# Designing a minibinder against ribosomal protein uL3 glutamine methyltransferase

The target is ribosomal protein uL3 glutamine methyltransferase from Bradyrhizobium diazoefficiens, possibly a single domain of it.

Target sequence: MARASKKTARGRAAPKLAKVGRGELVTLIDYVRYSVSRFNEAKLAFAHGTTDPVAEAAFLVCEALHLHPDQFEAFAHARVTAAEGKTLLDLIHQRVTTRKPAAYLVNKIYMRGLPFYVDERVIVPRSYIGELLDSHFGGDGEAGSLIDHPTAVERVLDLCTGSGCLAILAAYHFPNATVDAVDISKGALEVAARNVGEHGLDERVTLHRGDLFAPLGDNRYDLIITNPPYVDAEGMAALPPECRAEPKLAFDGGVDGLDVVRRILRDAPEHLTPDGGLICEIGRGRELVDEAFPELPLLWLDTEDSEGEVFWIAAADLD

Starting binder: MDELLEILLEVAKEFGVEDIESIEYKDGIYILTAEDVEMYLNEDGNGLVIYDGDDYYFTVEDLRR

In silico complex, binder last:
């Protein structure tokens, strides 16, 4: 009768592998240090919003504990409960074993201080255009601003919108504008719709499913923003494991990375107002773009962490 | 990978797994499920055993010592 329990019949000897004791790791900073050790041991790539193992570990720990990233230092030495410790360990170990971007594990990433929902239907937002909206479209007396009066911008287009990140940032930056955002992927637009709703921008940001300009009729815009697929065939083969979880359609720019960019530059003149312009990210393809379009007076823009990965061109110069 | 599958099964044996419910290979990860045990092993040799609610992290490199 002591043998009626089937669980005691399967009693296992203590395993040779040491368990990760949740009581051994006590505070938030303990879990951050543990994570960094596992990330470095696994040689993870950090190219999806967080650019180093410490920043990513802190991001994951904060998100799992429902803390804002800015609150980490205030709570770094606070104790973690047993249930929270299990959640943190499961998340950290999933990052290592799956090699998925941290943003997909928590379904969130911050861009310019704003939160965005993400999942595997979209790339993780990381466009340099987000910084450029602040630095080159500010309008208040700074030399080098591409648009002096952001309040005069009435219509913005975001091509290849993905998660809707750039469309939403544009709506914040240009307070009097409406924004059209286009993607060919139904799944991407479902993510974008969630983000638009969570930011309260349903009346200002309109989503369209279609191939680039196709769903837009004769509409003209004061600003076209785009981060199109621009990774060439060699670059596609060299992507780290973390990029495998992202949709390939959002990366693949064809053999030389310019398939989509050529189409945008060809068709954009019919969708710009006379005083408008286009800002386009193409990554490290500047030399190829200059060779492909030698007569276009492209203005290559820099951010703090990039040089010549984004260009501007005025509507008057696209004729 | 046959070698990774052999390592996964050897680790399962150390946890006393007698009846494997499933083994799945997806996106470069072996996933083994059994009573009270869930195991993961990826192509890079990073492994995890979840046994009775506890995590046991390992690498193939460490097991080869």
């Amino acid at each position: 009768m002591a043998r009626a329990s089937k669980k005691t019949a399967r009693g296992r000897a203590a395993p040779k592998l040491a368990k990760v004791g949740r009581g051994e790791l006590v505070t938030l900073i303990d879990y951050v240090r543990y994570s960094v050790s596992r990330f470095n041991e696994a040689k993870l790539a950090f190219a999806h919003g967080t650019t180093d193992p410490v920043a990513e570990a802190a991001f994951l720990v904060c998100e799992a504990l429902h803390l804002h990233p800015d609150q980490f230092e205030a709570f770094a030495h606070a104790r973690v409960t047993a249930a929270e410790g299990k959640t943190l360990l499961d998340l950290i170990h999933q990052r290592v074993t799956t090699r998925k971007p941290a943003a997909y594990l928590v379904n969130k990433i911050y861009m310019r201080g704003l939160p965005f929902y993400v999942d595997e239907r979209v790339i993780v937002p990381r466009s340099y255009i987000g910084e450029l909206l602040d630095s080159h479209f500010g309008g208040d007396g700074e030399a080098g601003s591409l648009i002096d009066h952001p309040t005069a911008v009435e219509r913005v287009l975001d091509l290849c919108t993905g998660s809707g990140c750039l469309a939403i940032l544009a709506a914040y930056h240009f307070p009097n504008a409406t924004v059209d955002a286009v993607d060919i992927s139904k799944g991407a637009l479902e993510v974008a719709a969630r983000n638009v709703g969570e930011h309260g921008l349903d009346e200002r940001v309109t989503l369209h499913r279609g191939d680039l300009f196709a769903p837009l009729g004769d509409n003209r815009y004061d600003l076209i923003i785009t981060n199109p697929p621009y990774v060439d065939a060699e670059g596609m083969a060299a992507l780290p494991p973390e990029c495998r979880a992202e949709p390939k359609l959002a990366f693949d720019g064809g053999v030389d990375g310019l398939d989509v960019v050529r189409r945008i530059l060809r068709d954009a003149p019919e969708h710009l107002t006379p005083d408008g312009g286009l800002i386009c990210e193409i990554g490290r393809g500047r030399e190829l773009v200059d060779e492909a379009f030698p007569e276009l007076p492209l203005l290559w823009l820099d951010t703090e962490d990039s040089e010549g990965e984004v260009f501007w061109i005025a509507a008057a110069d696209l004729d | 990978m046959d070698e990774l599958l052999e390592i996964l099964l050897e680790v399962a044996k150390e946890f006393g797994v007698e009846d494997i419910e499933s083994i799945e290979y997806k996106d470069g990860i072996y996933i083994l499920t059994a009573e009270d045990v869930e195991m993961y092993l990826n192509e890079d040799g990073n492994g995890l055993v979840i046994y009775d609610g506890d995590d046991y992290y390992f690498t193939v490199e460490d097991l080869r010592r």

All structures and outcomes here are computed predictions, not measurements.

## Around target T98, R99 and R244

With binder edits I29->V and D44->F in place, predicted binding rises sharply. Strand position 29 keeps its contact with target T98. Loop position 44 gives up a salt bridge to target R99 and instead rests against R99 and P241, both plausible partners for an aromatic ring. This round cannot divide the credit, and both edits enter the parent, the best design so far.

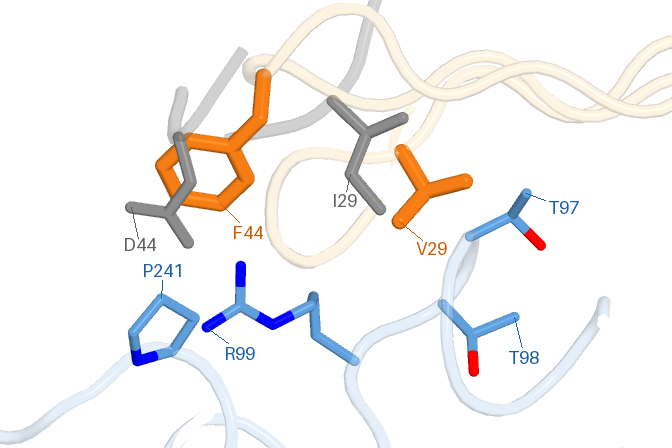
Binder edits D44->F and I29->V beside target T97, T98, R99 and P241, with old side chains gray, new ones orange and target residues blue. Each close-up shows one of several predicted models, with close polar atoms joined by dashes; a bond that most other predictions lack is treated as absent in the text.

The next round makes E43->D and F44->D, and predicted binding deteriorates relative to the parent. In this binder loop, E43 forms a salt bridge with target R244, which the shorter aspartate apparently cannot hold. D44 recovers its salt bridge to R99 but loses P241. The parent stays.

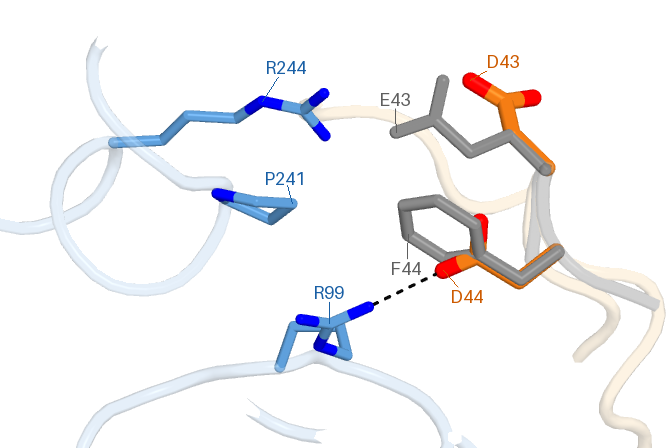
Binder edits F44->D and E43->D near target R99, P241 and R244.

The F44->D, V49->A mutant looks like a large step backward in the model. Position 44 again trades packing for a salt bridge, while strand position 49 loses its faint contact with target L17. The smaller alanine may also weaken the binder's own packing.

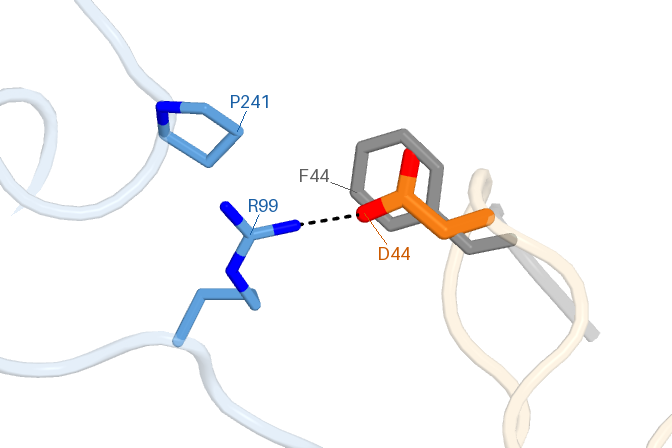
Binder edit F44->D beside target R99 and P241.

With G28->D and V29->F, predicted binding falls steeply. Binder D28 gains a salt bridge to target R244 and F29 still meets T98, although binder D27 loses R244. The contacts hardly explain so large a drop. Losing a flexible loop glycine or crowding the strand with a ring could be responsible.

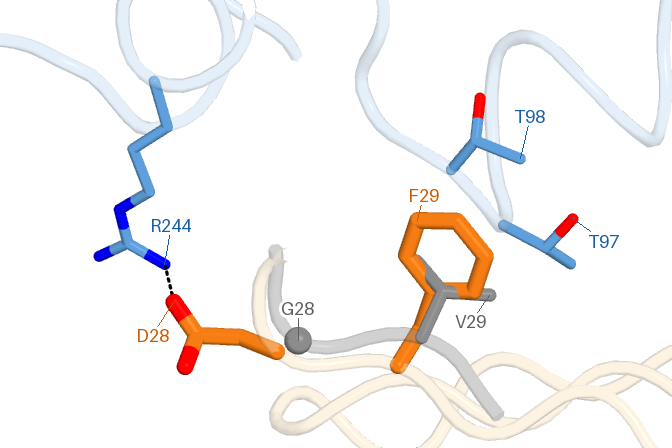
Binder edits V29->F and G28->D near target T97, T98 and R244.

## The target's L17 loop and H93 helix

Y56->L leaves predicted binding far below the parent's. On the binder's last strand, Y56 lies across target L17, A18 and K19, whereas leucine keeps only K19. This stretch of loop seems to need the ring's broad surface, and hydrophobicity alone is not enough.

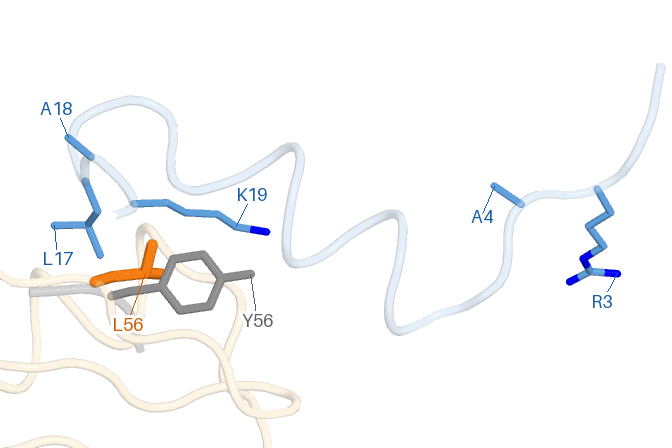
Binder edit Y56->L with target R3, A4, L17, A18 and K19.

L48->H looks like an improvement in the model. Leucine at this binder strand position touches only target H93. Histidine keeps that contact, extends to Q94 and T97, and hydrogen-bonds to T97. A polar ring probably suits this polar helix face better than an aliphatic side chain does. H48 joins the parent.

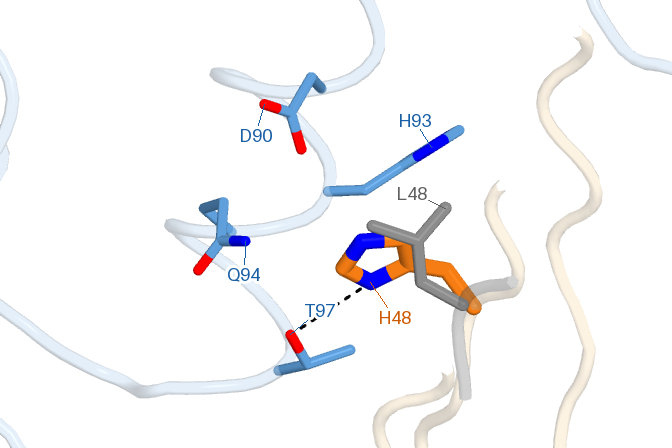
Binder edit L48->H beside target D90, H93, Q94 and T97.

With L8->M and D55->Y in place, predicted binding stays level. Binder helix position 8 has no stable target contact either way. Y55 preserves the strand's backbone hydrogen bond to target V20 and spreads from L89 onto K86 and D90, while binder V29 loses T98. The wider contact brings no net gain in this pairing, and neither edit is kept.

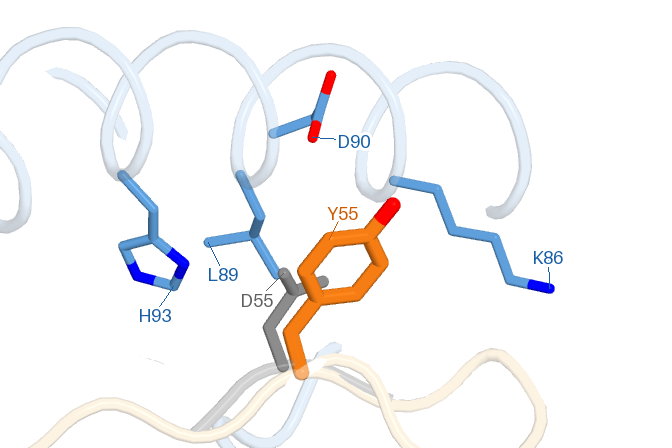
Binder edit D55->Y beside target K86, L89, D90 and H93.

After N46->D, predicted binding is essentially unchanged from the parent. Both side chains sit against target V96 from the binder's strand. Their shapes are similar and the added charge finds no salt bridge, which may explain the indifference. N46 stays.

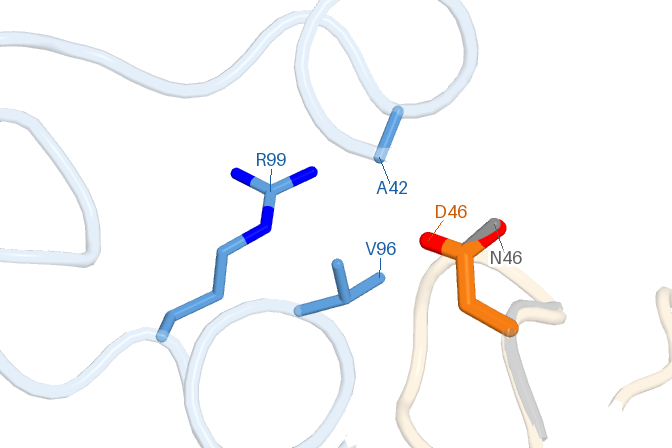
Binder edit N46->D near target A42, V96 and R99.

The D27->S, Y56->D mutant looks like a major setback in the prediction. The model cannot place this binder reliably, so no new contacts can be read. In the parent, loop residue D27 only grazes target R244, while Y56 covers L17, A18 and K19. Given the leucine result, loss of the ring is the likelier cause.

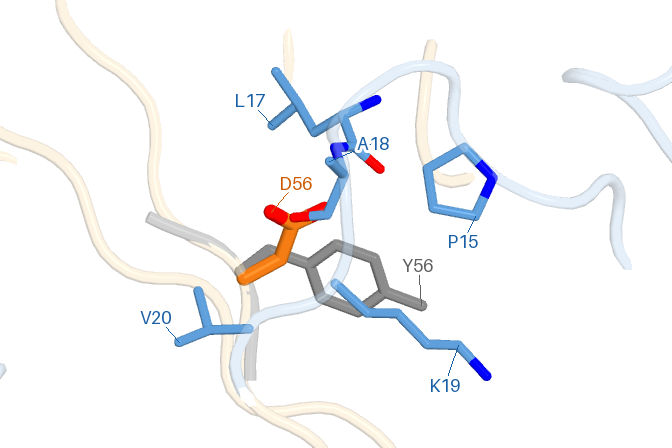
Binder edit Y56->D, with the variant laid onto the earlier design's pose, near target P15, L17, A18, K19 and V20.

## Target L17 and the patch from T97 to R244

With F15->K and D52->Y, predicted binding holds steady. In the binder's first helix, F15 rests on target P15 and L17, whereas lysine only brushes L17. Position 52 stays clear of the target. Binder V11 picks up L17, and the strand's backbone bond moves from binder D55 and target V20 to binder Y57 and target A18. These shifts may compensate for the lost ring. The parent is retained.

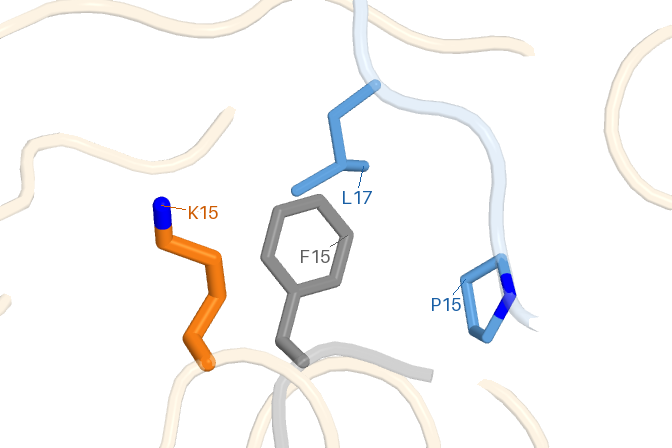
Binder edit F15->K beside target P15 and L17.

The round with D27->Q and F58->L lowers predicted binding relative to the parent. Binder Q27 makes only glancing contacts with target K100, E120, R244 and A245, and strand residue L58 still meets L17. Elsewhere, binder V29 loses T98, D55 loses L89 and H48 loses its hydrogen bond to T97. Either edit could be behind that loosening.

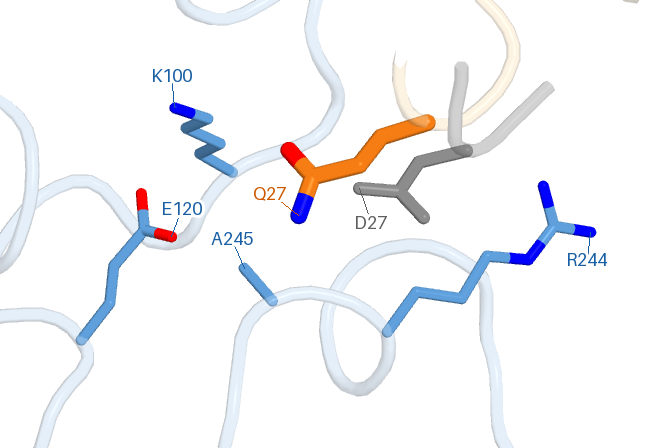
Binder edit D27->Q near target K100, E120, R244 and A245.

V29->S looks like a step backward in the model. Serine exchanges packing against target T98 for a hydrogen bond to the T97 backbone, and binder H48 loses its own bond to T97. A branched nonpolar side chain seems more useful here than a small polar one.

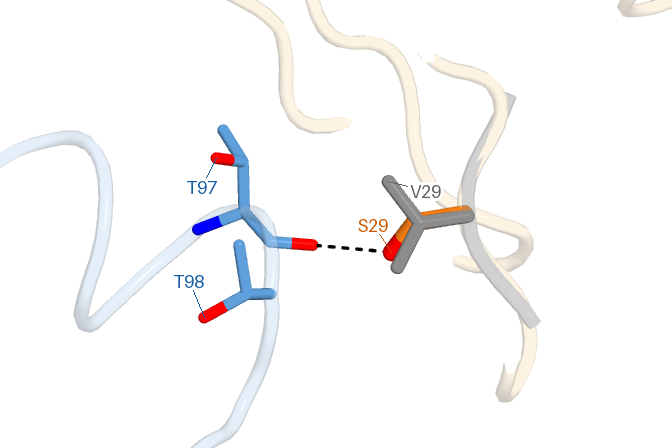
Binder edit V29->S beside target T97 and T98.

With V29->P and E43->R in place, predicted binding falls. Proline touches target T97 and T98 but removes a backbone hydrogen-bond donor from a binder strand, and the H48 bond to T97 disappears again. R43 replaces the salt bridge to target R244 with two neighbouring positive charges. Both changes are plausible liabilities.

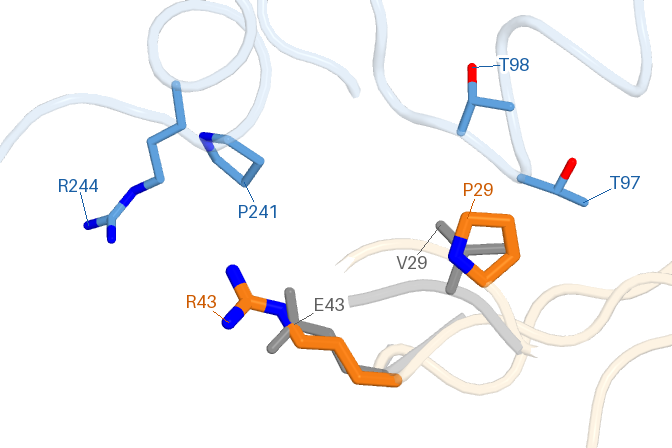
Binder edits V29->P and E43->R near target T97, T98, P241 and R244.

F44->D on its own weakens predicted binding relative to the parent. Aspartate restores the salt bridge to target R99 at the cost of packing against R99 and P241. This isolates the value of F44, which stays. Covering the arginine and proline is probably worth more than an exposed ion pair that competes with water.

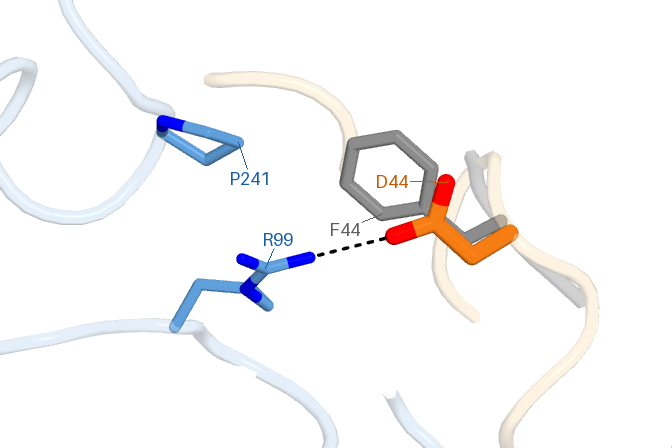
Binder edit F44->D beside target R99 and P241.

## The target's K86 to T97 face and L17

The E38->T, D55->Y mutant looks like an improvement in the model. Binder strand position 38 has no stable target contact before or after. Y55 again keeps the backbone bond to target V20 and covers K86, L89 and D90, replacing an acid near D90 with a neutral ring. Because the same edit is neutral alongside L8->M, it cannot take sole credit, and T38 may act indirectly. Both edits enter the parent.

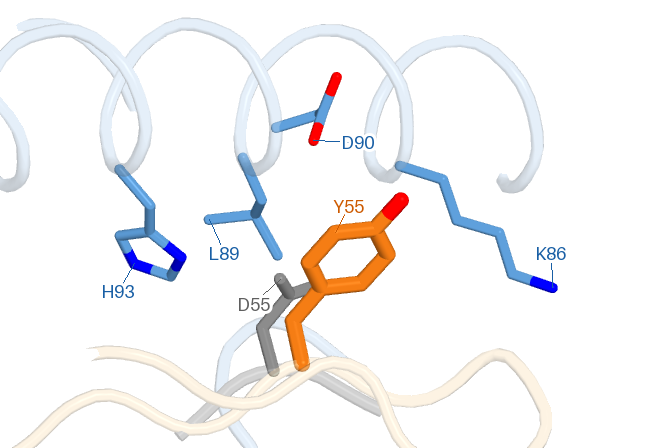
Binder edit D55->Y beside target K86, L89, D90 and H93.

With F15->I, predicted binding falls. Phenylalanine rests against target L17, which isoleucine scarcely reaches. That lost contact may matter, although the earlier F15->K, D52->Y mutant gives it up without a net penalty, perhaps because other contacts fill in. F15 stays.

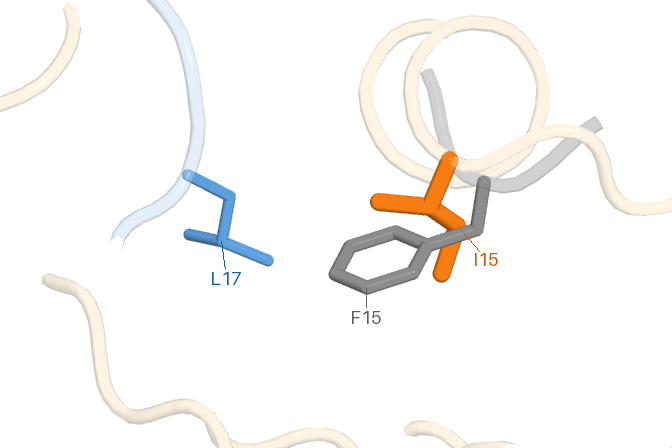
Binder edit F15->I beside target L17, with the old binder laid onto the new pose.

After H48->Y and Y55->I, predicted binding is about the same as the parent's. Binder Y48 keeps contact with target H93 and T97 and hydrogen-bonds to D90 and Q94 instead of T97. I55 holds the V20 backbone bond but packs only against L89. Binder Y57 gains A18 and V20 while losing V96, and Y40 loses its bond to Q94. Gains and losses may cancel, and neither edit is kept.

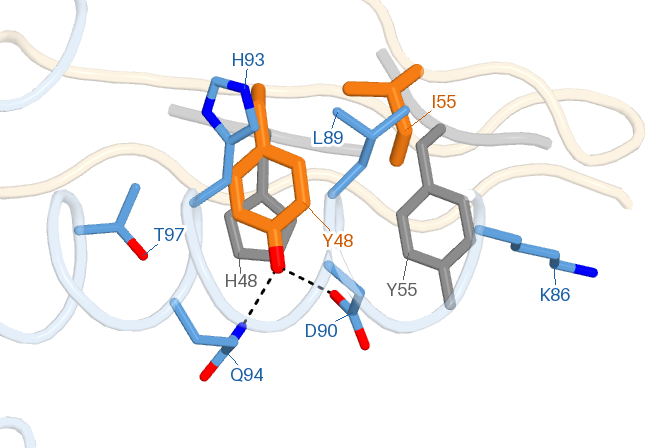
Binder edits Y55->I and H48->Y near target K86, L89, D90, H93, Q94 and T97.

## The whole interface

The best design carries I29->V, E38->T, D44->F, L48->H and D55->Y. It is predicted to bind far better than the starting binder, with a confidently modelled interface.

Final binder: MDELLEILLEVAKEFGVEDIESIEYKDGVYILTAEDVTMYLNEFGNGHVIYDGDYYYFTVEDLRR

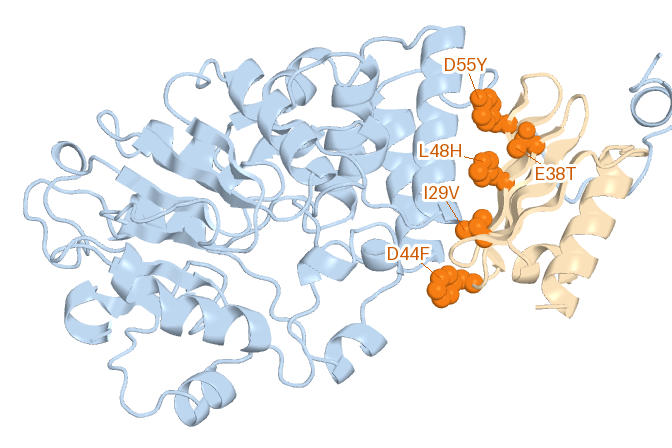
The final complex, with the target pale blue, the binder pale orange and side chains that differ from the start as orange spheres.

The predictions favor broad rings at binder positions 56 and 44: tyrosine across target L17, A18 and K19, and phenylalanine against R99 and P241. Position 48 favors a polar ring that can hydrogen-bond to the H93 to T97 face, with histidine the best supported. Position 55 keeps its backbone bond to target V20 with aspartate, tyrosine or isoleucine, so its side chain appears less constrained. The models also favor valine over serine at 29 and phenylalanine over isoleucine at 15. Less directly, they support glutamate at 43, opposite target R244.

Several other binder residues carry the modelled interface but are untested. Y40 and N42 hydrogen-bond along target Q94 to T97, D54 pairs with K19 and R22, and Y57 packs against R38, H93 and V96.

The predictions argue against removing the ring at 56 and against trading packing for a lone polar bond at 29 or 44. On the weaker evidence of paired edits, they also disfavor phenylalanine or proline at 29 and a positive charge facing target R244.